User: The target is ribosomal silencing factor RsfS: MHIDALKTLVLDALEELKARDIAVLDVSRLTSVTDLMVVASGTSNRHLAALSDKVIQAAKEQGVPPLGVEGEAGADWVLVDLGDLVVHIMLPETRELYDLERLWADLPTDGVALEEEAHGAS
The starting nanobody, numbered sequentially like the target, is: QVQLVESGGGLVQAGGSLRLSCGASGTFSGILSMGWYRQASGKQRELVASIFSDGSIEYADSVKGRFTISRDNAKNTVYLQMNSLKPEDTAVYYCKAYIISGKFISSYWGQGTQVTVSS

Structure prediction before any mutation:
Amino acid sequence: MHIDALKTLVLDALEELKARDIAVLDVSRLTSVTDLMVVASGTSNRHLAALSDKVIQAAKEQGVPPLGVEGEAGADWVLVDLGDLVVHIMLPETRELYDLERLWADLPTDGVALEEEAHGAS
Amino acid sequence: QVQLVESGGGLVQAGGSLRLSCGASGTFSGILSMGWYRQASGKQRELVASIFSDGSIEYADSVKGRFTISRDNAKNTVYLQMNSLKPEDTAVYYCKAYIISGKFISSYWGQGTQVTVSS
């Protein structure tokens, strides 16, 4: 599956279950381990689990079984590894503690386009 | 687990120099960025300089031309050479690193080191 289609699949799954503050970060300049990092928040540990299960199910239906899932039930942080795209789903407090968006904000972006999802007109 | 170990702070006269270092240790696959922040008494913590794994560097405007960040990849260590120090540079300097292990990305802070510049 092309990376753009995989991104759309993940974003649709997260939005369906009302994930909050979804961000897409291109980390391919910084590591060869993956290309995109999707960061999203849930409102509770149960919501994190539901969000991760939705992403996993959607990916499996399109023939992209996860390479791994980290974060047990009750965890404040769940990671779903889809290869070229990794999904981080976390509680807002955990997200602020690790401050992952600052990595993106501090990265010199001259000549690098950061992909942001345009919200569609309703 | 990752630990950041900082050193090099102290008292120095205005116009002087100091070199800070920060080493990352523990189990990880790689370092996405390392950098320095500072917090003066009664103020917000602010970026001083960061170096990213692709070699790009960001400096705060207030330190450009006076401070130089560098990295020793073999030692997972970042350095901040601080020249032409001013009383306004007085602050606690914190190392921060973004670390990847497997596909998991997280961040860590050092304990901070005091830099005091006397006039």

Expert: All structures and binding effects here are computed estimates that only experiments could confirm.

User: What does G30→E + E58→R + Y98→F + I100→L do to the nanobody?

Expert: Predicted affinity increases. In CDR1, E30 hydrogen-bonds to target T31, where glycine had no steady contact. In CDR2, R58 bonds to the backbone of target A105 and D106, plausibly suiting that acidic spot better than glutamate. In CDR3, F98 gives up tyrosine's bond to the target D99 backbone but adds packing on R102, and L100 reaches target T31 as well as V33. No single change can be credited, and all four enter the template.

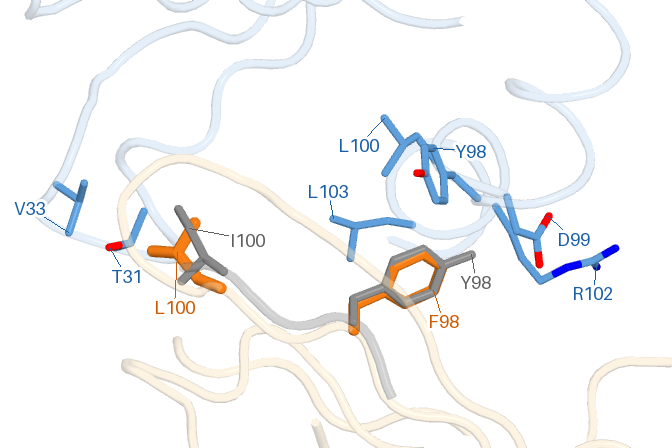
Y98→F and I100→L near target T31, V33, D99 and L103, with old side chains gray, new ones orange and target residues blue. Throughout, dashed lines are the polar contacts of just the one model drawn; the text follows the consensus of the predictions, so the two can differ.

User: What about S33→R + F52→Q + L100→D + F104→D?

Expert: This design is far less likely to bind, by the model, and has no reliable pose. In the template, CDR2's F52 lies against target L30, L103 and D106 to P108, while CDR3's L100 meets target T31 and V33, and F104 meets W77 and L79. Making all three polar probably strips away hydrophobic packing, though the bulky arginine in CDR1 could also contribute.

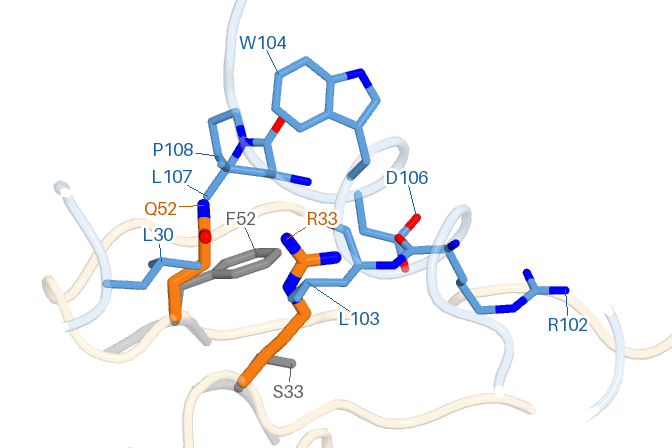
F52→Q and S33→R laid onto the earlier design's pose, near target L30, L103 and D106.

User: How does E30→P + S53→D + K96→Y + L100→Y fare?

Expert: Predicted binding is sharply reduced, and the model cannot place the binder with confidence. The changes put at risk E30's hydrogen bond to target T31, S53's bond to the target L30 backbone and K96's salt bridge with target D99. Tyrosine may also crowd binder position 100, but these effects cannot be separated.

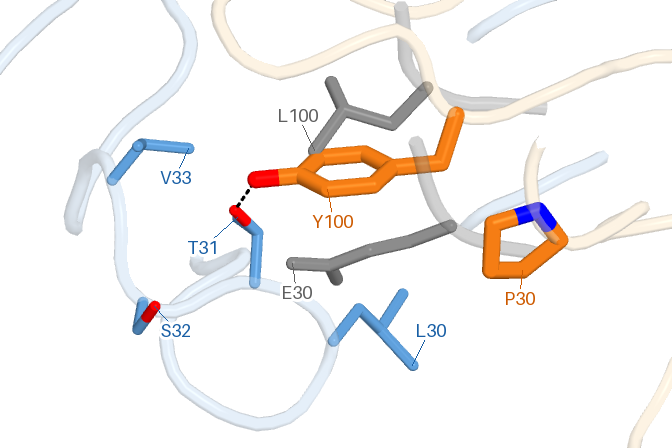
L100→Y and E30→P with target L30, T31, S32 and V33.

User: And S106→A, in CDR3?

Expert: It is superior by the score and becomes the template. Serine had no steady contact, whereas alanine packs against target Y98, and a methyl group plausibly suits that aromatic ring better than a hydroxyl. Binder S107 also gains a hydrogen bond to the target L97 backbone, although a few packing contacts elsewhere disappear.

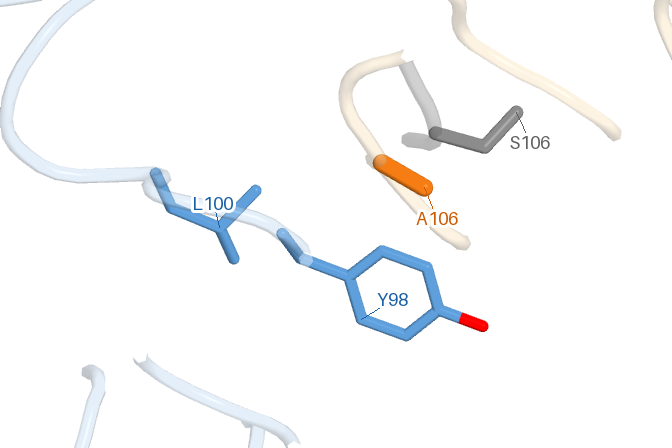
S106→A beside target Y98 and L100.

User: What happens with R58→T in CDR2?

Expert: Predicted affinity decreases steeply. In the current template R58 only grazes target A105 to P108, and threonine actually makes a hydrogen bond to the D106 backbone, so the local contacts do not explain the drop. Losing a positive charge near target D106 may matter, as may the loss of binder S107's bond to target L97.

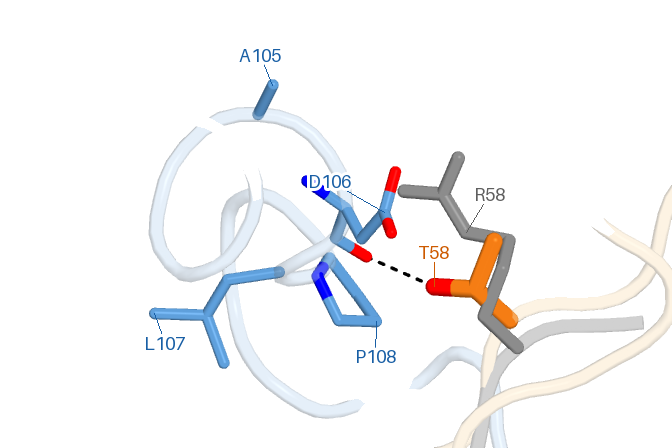
R58→T with target A105, D106, L107 and P108.

User: What is the effect of D54→S, in the same loop?

Expert: The design is far inferior by the score. D54 forms a salt bridge with target R29 and packs on R29 and L30, while the short, neutral serine hardly reaches either. Binder L32 and F104 also lose some packing. The charge pair appears to be an important anchor for CDR2.

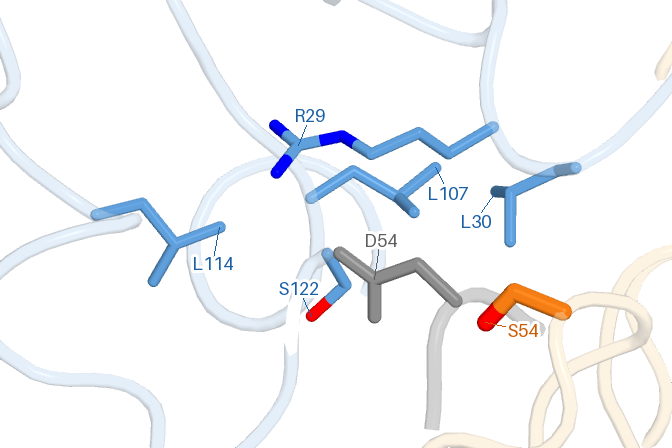
D54→S near target R29 and L30.

User: How about F52→D?

Expert: Predicted binding is greatly reduced. The phenylalanine ring spans target L30, L103, D106, L107 and P108, and aspartate keeps only L30. Binder L32 loses target L103 too. A small, negative side chain probably cannot cover this largely nonpolar patch, and may be repelled by target D106.

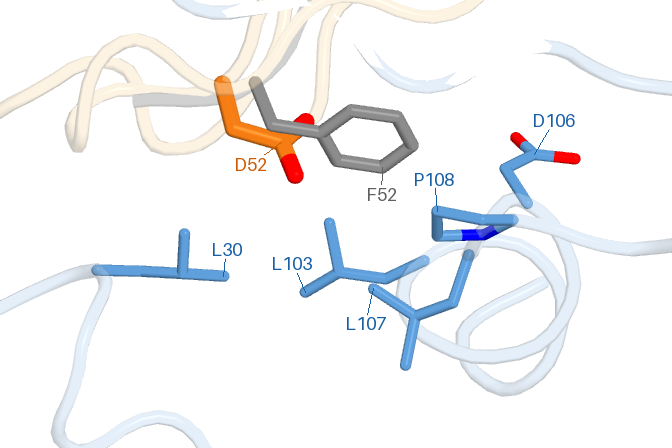
F52→D with target L30, L103, D106, L107 and P108.

User: What comes of L32→N + S53→M + D54→I + S56→F?

Expert: By the model, this binder is much less likely to bind, and no dependable pose emerges. In the template, CDR1's L32 packs on target L30, T31 and L103. In CDR2, S53 bonds to the target L30 backbone, D54 pairs with R29 and S56 rests on P108. Removing the salt bridge could be enough, judging from D54→S, so the other three changes cannot be assessed individually.

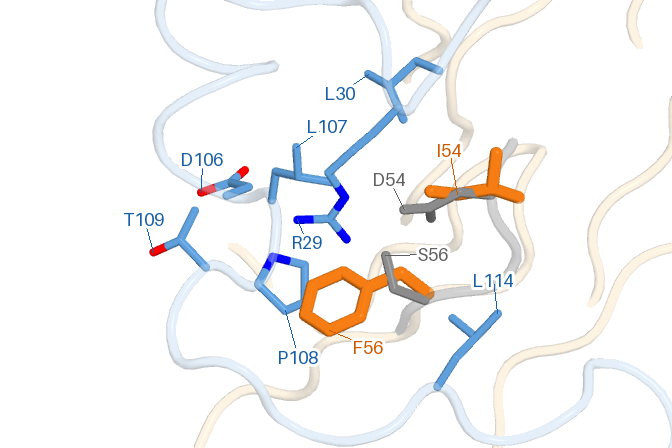
S56→F and D54→I laid onto the earlier design's pose, near target R29, L30 and P108.

User: And G55→R, also in CDR2?

Expert: Predicted binding is essentially unchanged, so the template keeps glycine. G55 only brushes target L114, and arginine finds no lasting partner. This position seems to lie outside the working interface, where a large charged side chain is tolerated but adds nothing.

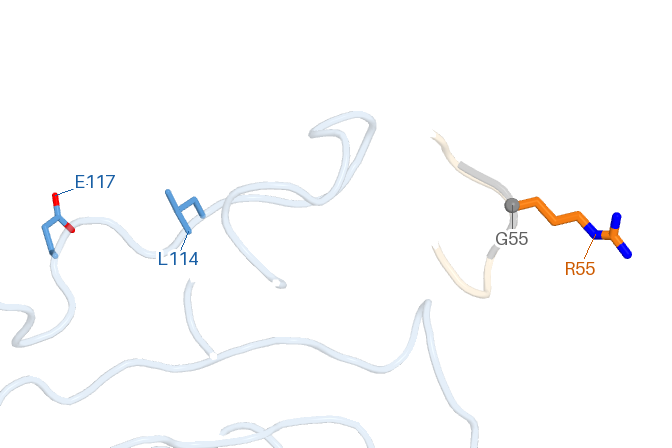
G55→R with target L114 and E117.

User: What does S50→D + I51→F + F52→S + F98→L do?

Expert: Predicted affinity decreases drastically, with no trustworthy pose. Binder S50 and I51 have no steady target contacts, though replacing them could disturb CDR2. The other changes remove two rings that share target L103: F52, and F98, which also packs on target D99, L100 and R102. Losing that aromatic cover is a likely cause, but it is not isolated here.

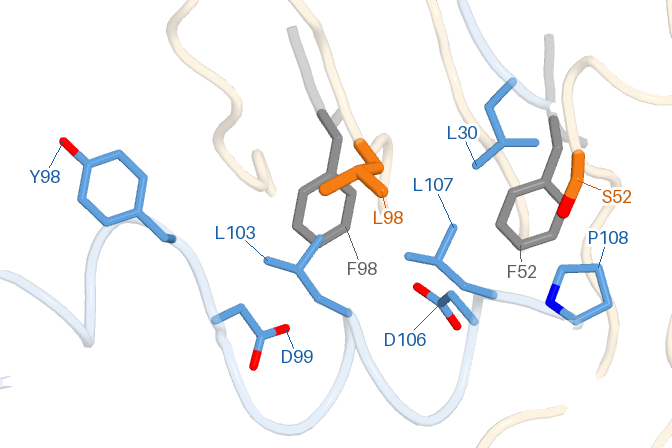
F98→L and F52→S near target L30, D99, L103 and D106.

User: How does R58→W compare with the template?

Expert: It is far inferior by the score. Like the arginine, tryptophan touches target D106 and P108 only lightly. Elsewhere some packing is gained, but binder Y37 loses target R102, F104 loses Y98 and S107 loses its bond to L97. Since both a small and a large neutral replacement fare poorly, the arginine's charge may be what counts.

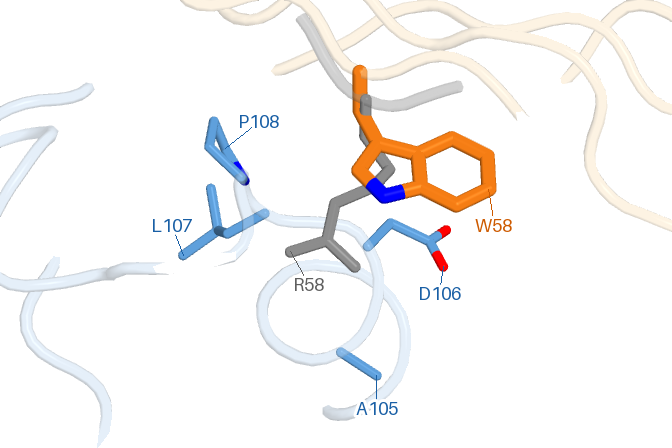
R58→W beside target A105, D106, L107 and P108.

User: What about I105→L in CDR3?

Expert: Predicted binding is improved, and this design becomes the template. Leucine keeps isoleucine's packing on target M37 and L100 and adds W104, although the backbone hydrogen bond to target H88 is gone. Binder L100 also trades target V33 for T31. Branching one carbon farther from the backbone may let leucine fit this hydrophobic pocket better.

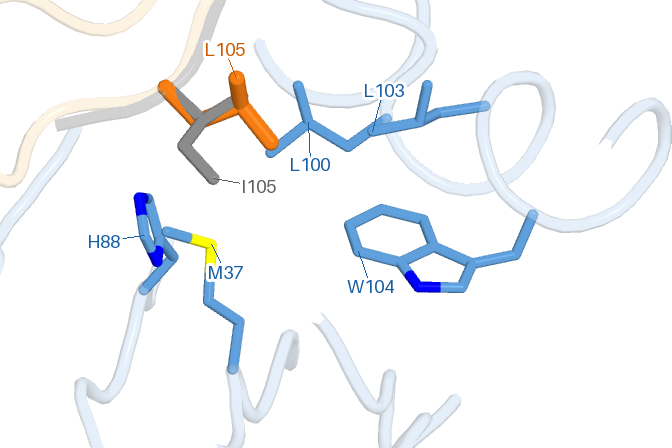
I105→L among target M37, H88, L100 and W104.

User: And S107→I, two residues along?

Expert: The model makes binding much less likely. S107 packs on target Y98 and hydrogen-bonds to its backbone. Isoleucine has no hydroxyl for that bond and makes only glancing contact, and binder A106 loses its packing on Y98 as well. A small polar residue appears to hold this stretch of CDR3 against the target helix.

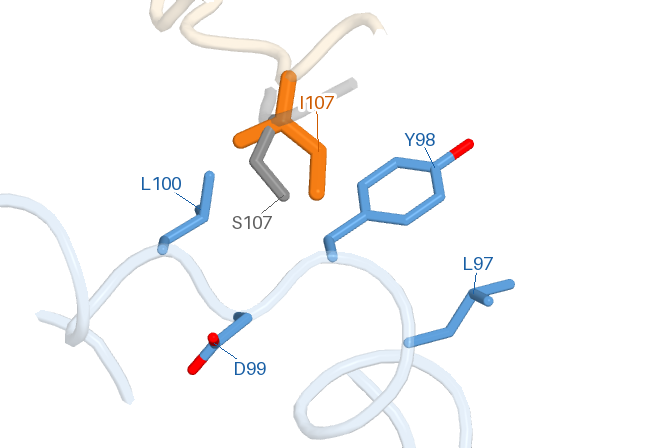
S107→I with target L97, Y98, D99 and L100.

User: What happens with I57→L in CDR2?

Expert: The design is about level by the score, and isoleucine stays. Both residues scarcely touch target P108, so there is probably little packing for a change of shape to alter.

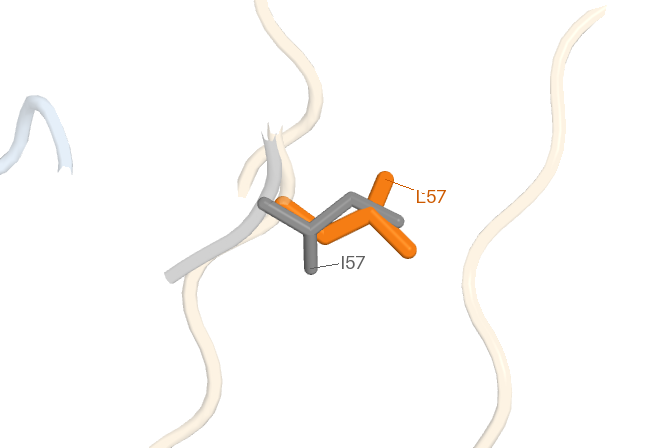
I57→L, with no target residue close enough to be drawn.

User: How does K103→W in CDR3 fare?

Expert: Predicted affinity decreases substantially. Lysine forms a salt bridge with target D81, bonds to the V33 backbone and packs on V33 and V86. Tryptophan packs on target L79 and D81 and hydrogen-bonds to D81, but loses the charge pair and the V33 and V86 contacts. The site seems to need a slender chain with a positive tip.

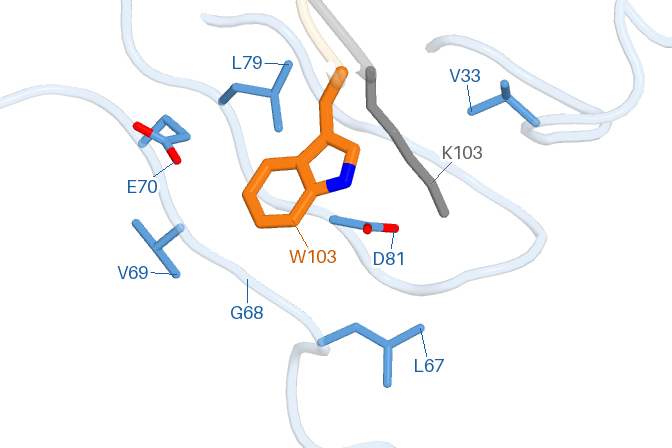
K103→W near target V33, L79 and D81.

User: What is the result of E30→L in CDR1?

Expert: Predicted binding is strongly reduced. Glutamate packs on target T31 and hydrogen-bonds to it, while leucine only skims target L30 and T31. This suggests that the position's value lies in a polar contact that a hydrocarbon side chain cannot make.

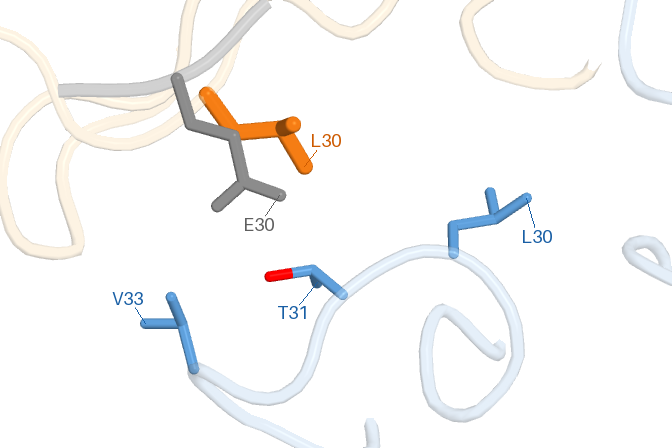
E30→L with target L30, T31 and V33.

User: And F52→Y in CDR2?

Expert: It is inferior by the score. Tyrosine keeps the ring's contacts with target L103 and D106 to P108, adds L30 and hydrogen-bonds to the backbone of D106 and L107, while binder L32 loses target L103. These mostly added contacts do not explain the decline. Perhaps burying the hydroxyl costs more than its bonds return.

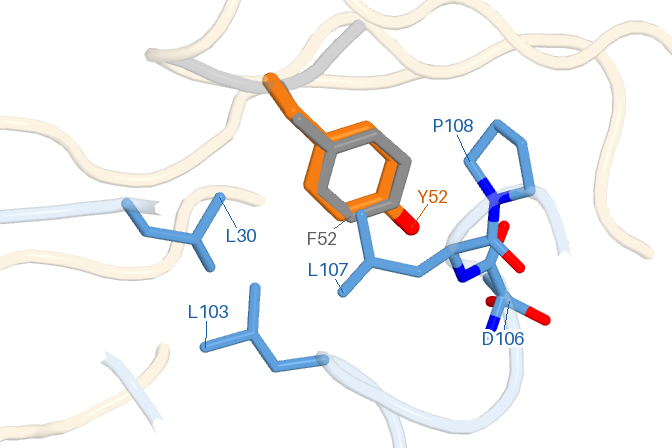
F52→Y with target L30, L103, D106, L107 and P108.

User: Which design is best overall?

Expert: The template carrying G30→E + E58→R + Y98→F + I100→L + I105→L + S106→A is far superior to the start by the score, and its interface is modelled with confidence.

Its sequence is: QVQLVESGGGLVQAGGSLRLSCGASGTFSEILSMGWYRQASGKQRELVASIFSDGSIRYADSVKGRFTISRDNAKNTVYLQMNSLKPEDTAVYYCKAFILSGKFLASYWGQGTQVTVSS

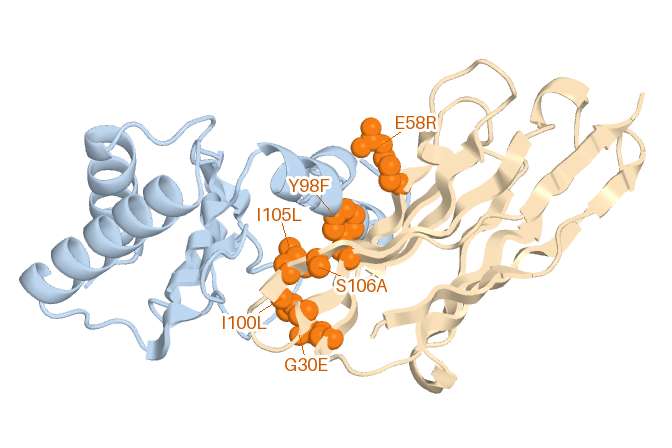
The whole final complex, with the target pale blue, the binder pale orange and side chains that differ from the start as orange spheres.

User: What does this target want from a binder?

Expert: The predictions favor closely fitted nonpolar side chains on two surfaces. Binder L32, F52 and F98 gather around target L103, with phenylalanine preferred to tyrosine or aspartate at 52. In CDR3, F104 lies on target W77 and L79, leucine at 105 fits against M37, L100 and W104, and alanine at 106 meets Y98.

Around these, the predictions favor matched charges: binder D54 with target R29, K103 with D81 and, less clearly from the contacts, R58 near D106. Hydrogen bonds from binder E30 to target T31 and from S107 to the Y98 backbone also appear important. The links from binder K96 to target D99, Y37 to D106 and S53 to L30 persist, but none is tested alone.

The changes to avoid are those that neutralize the matched charges, replace E30 or S107 with a hydrophobic residue, or add polarity at binder position 52. Binder positions 55 and 57 tolerate the replacements tried, with no predicted gain.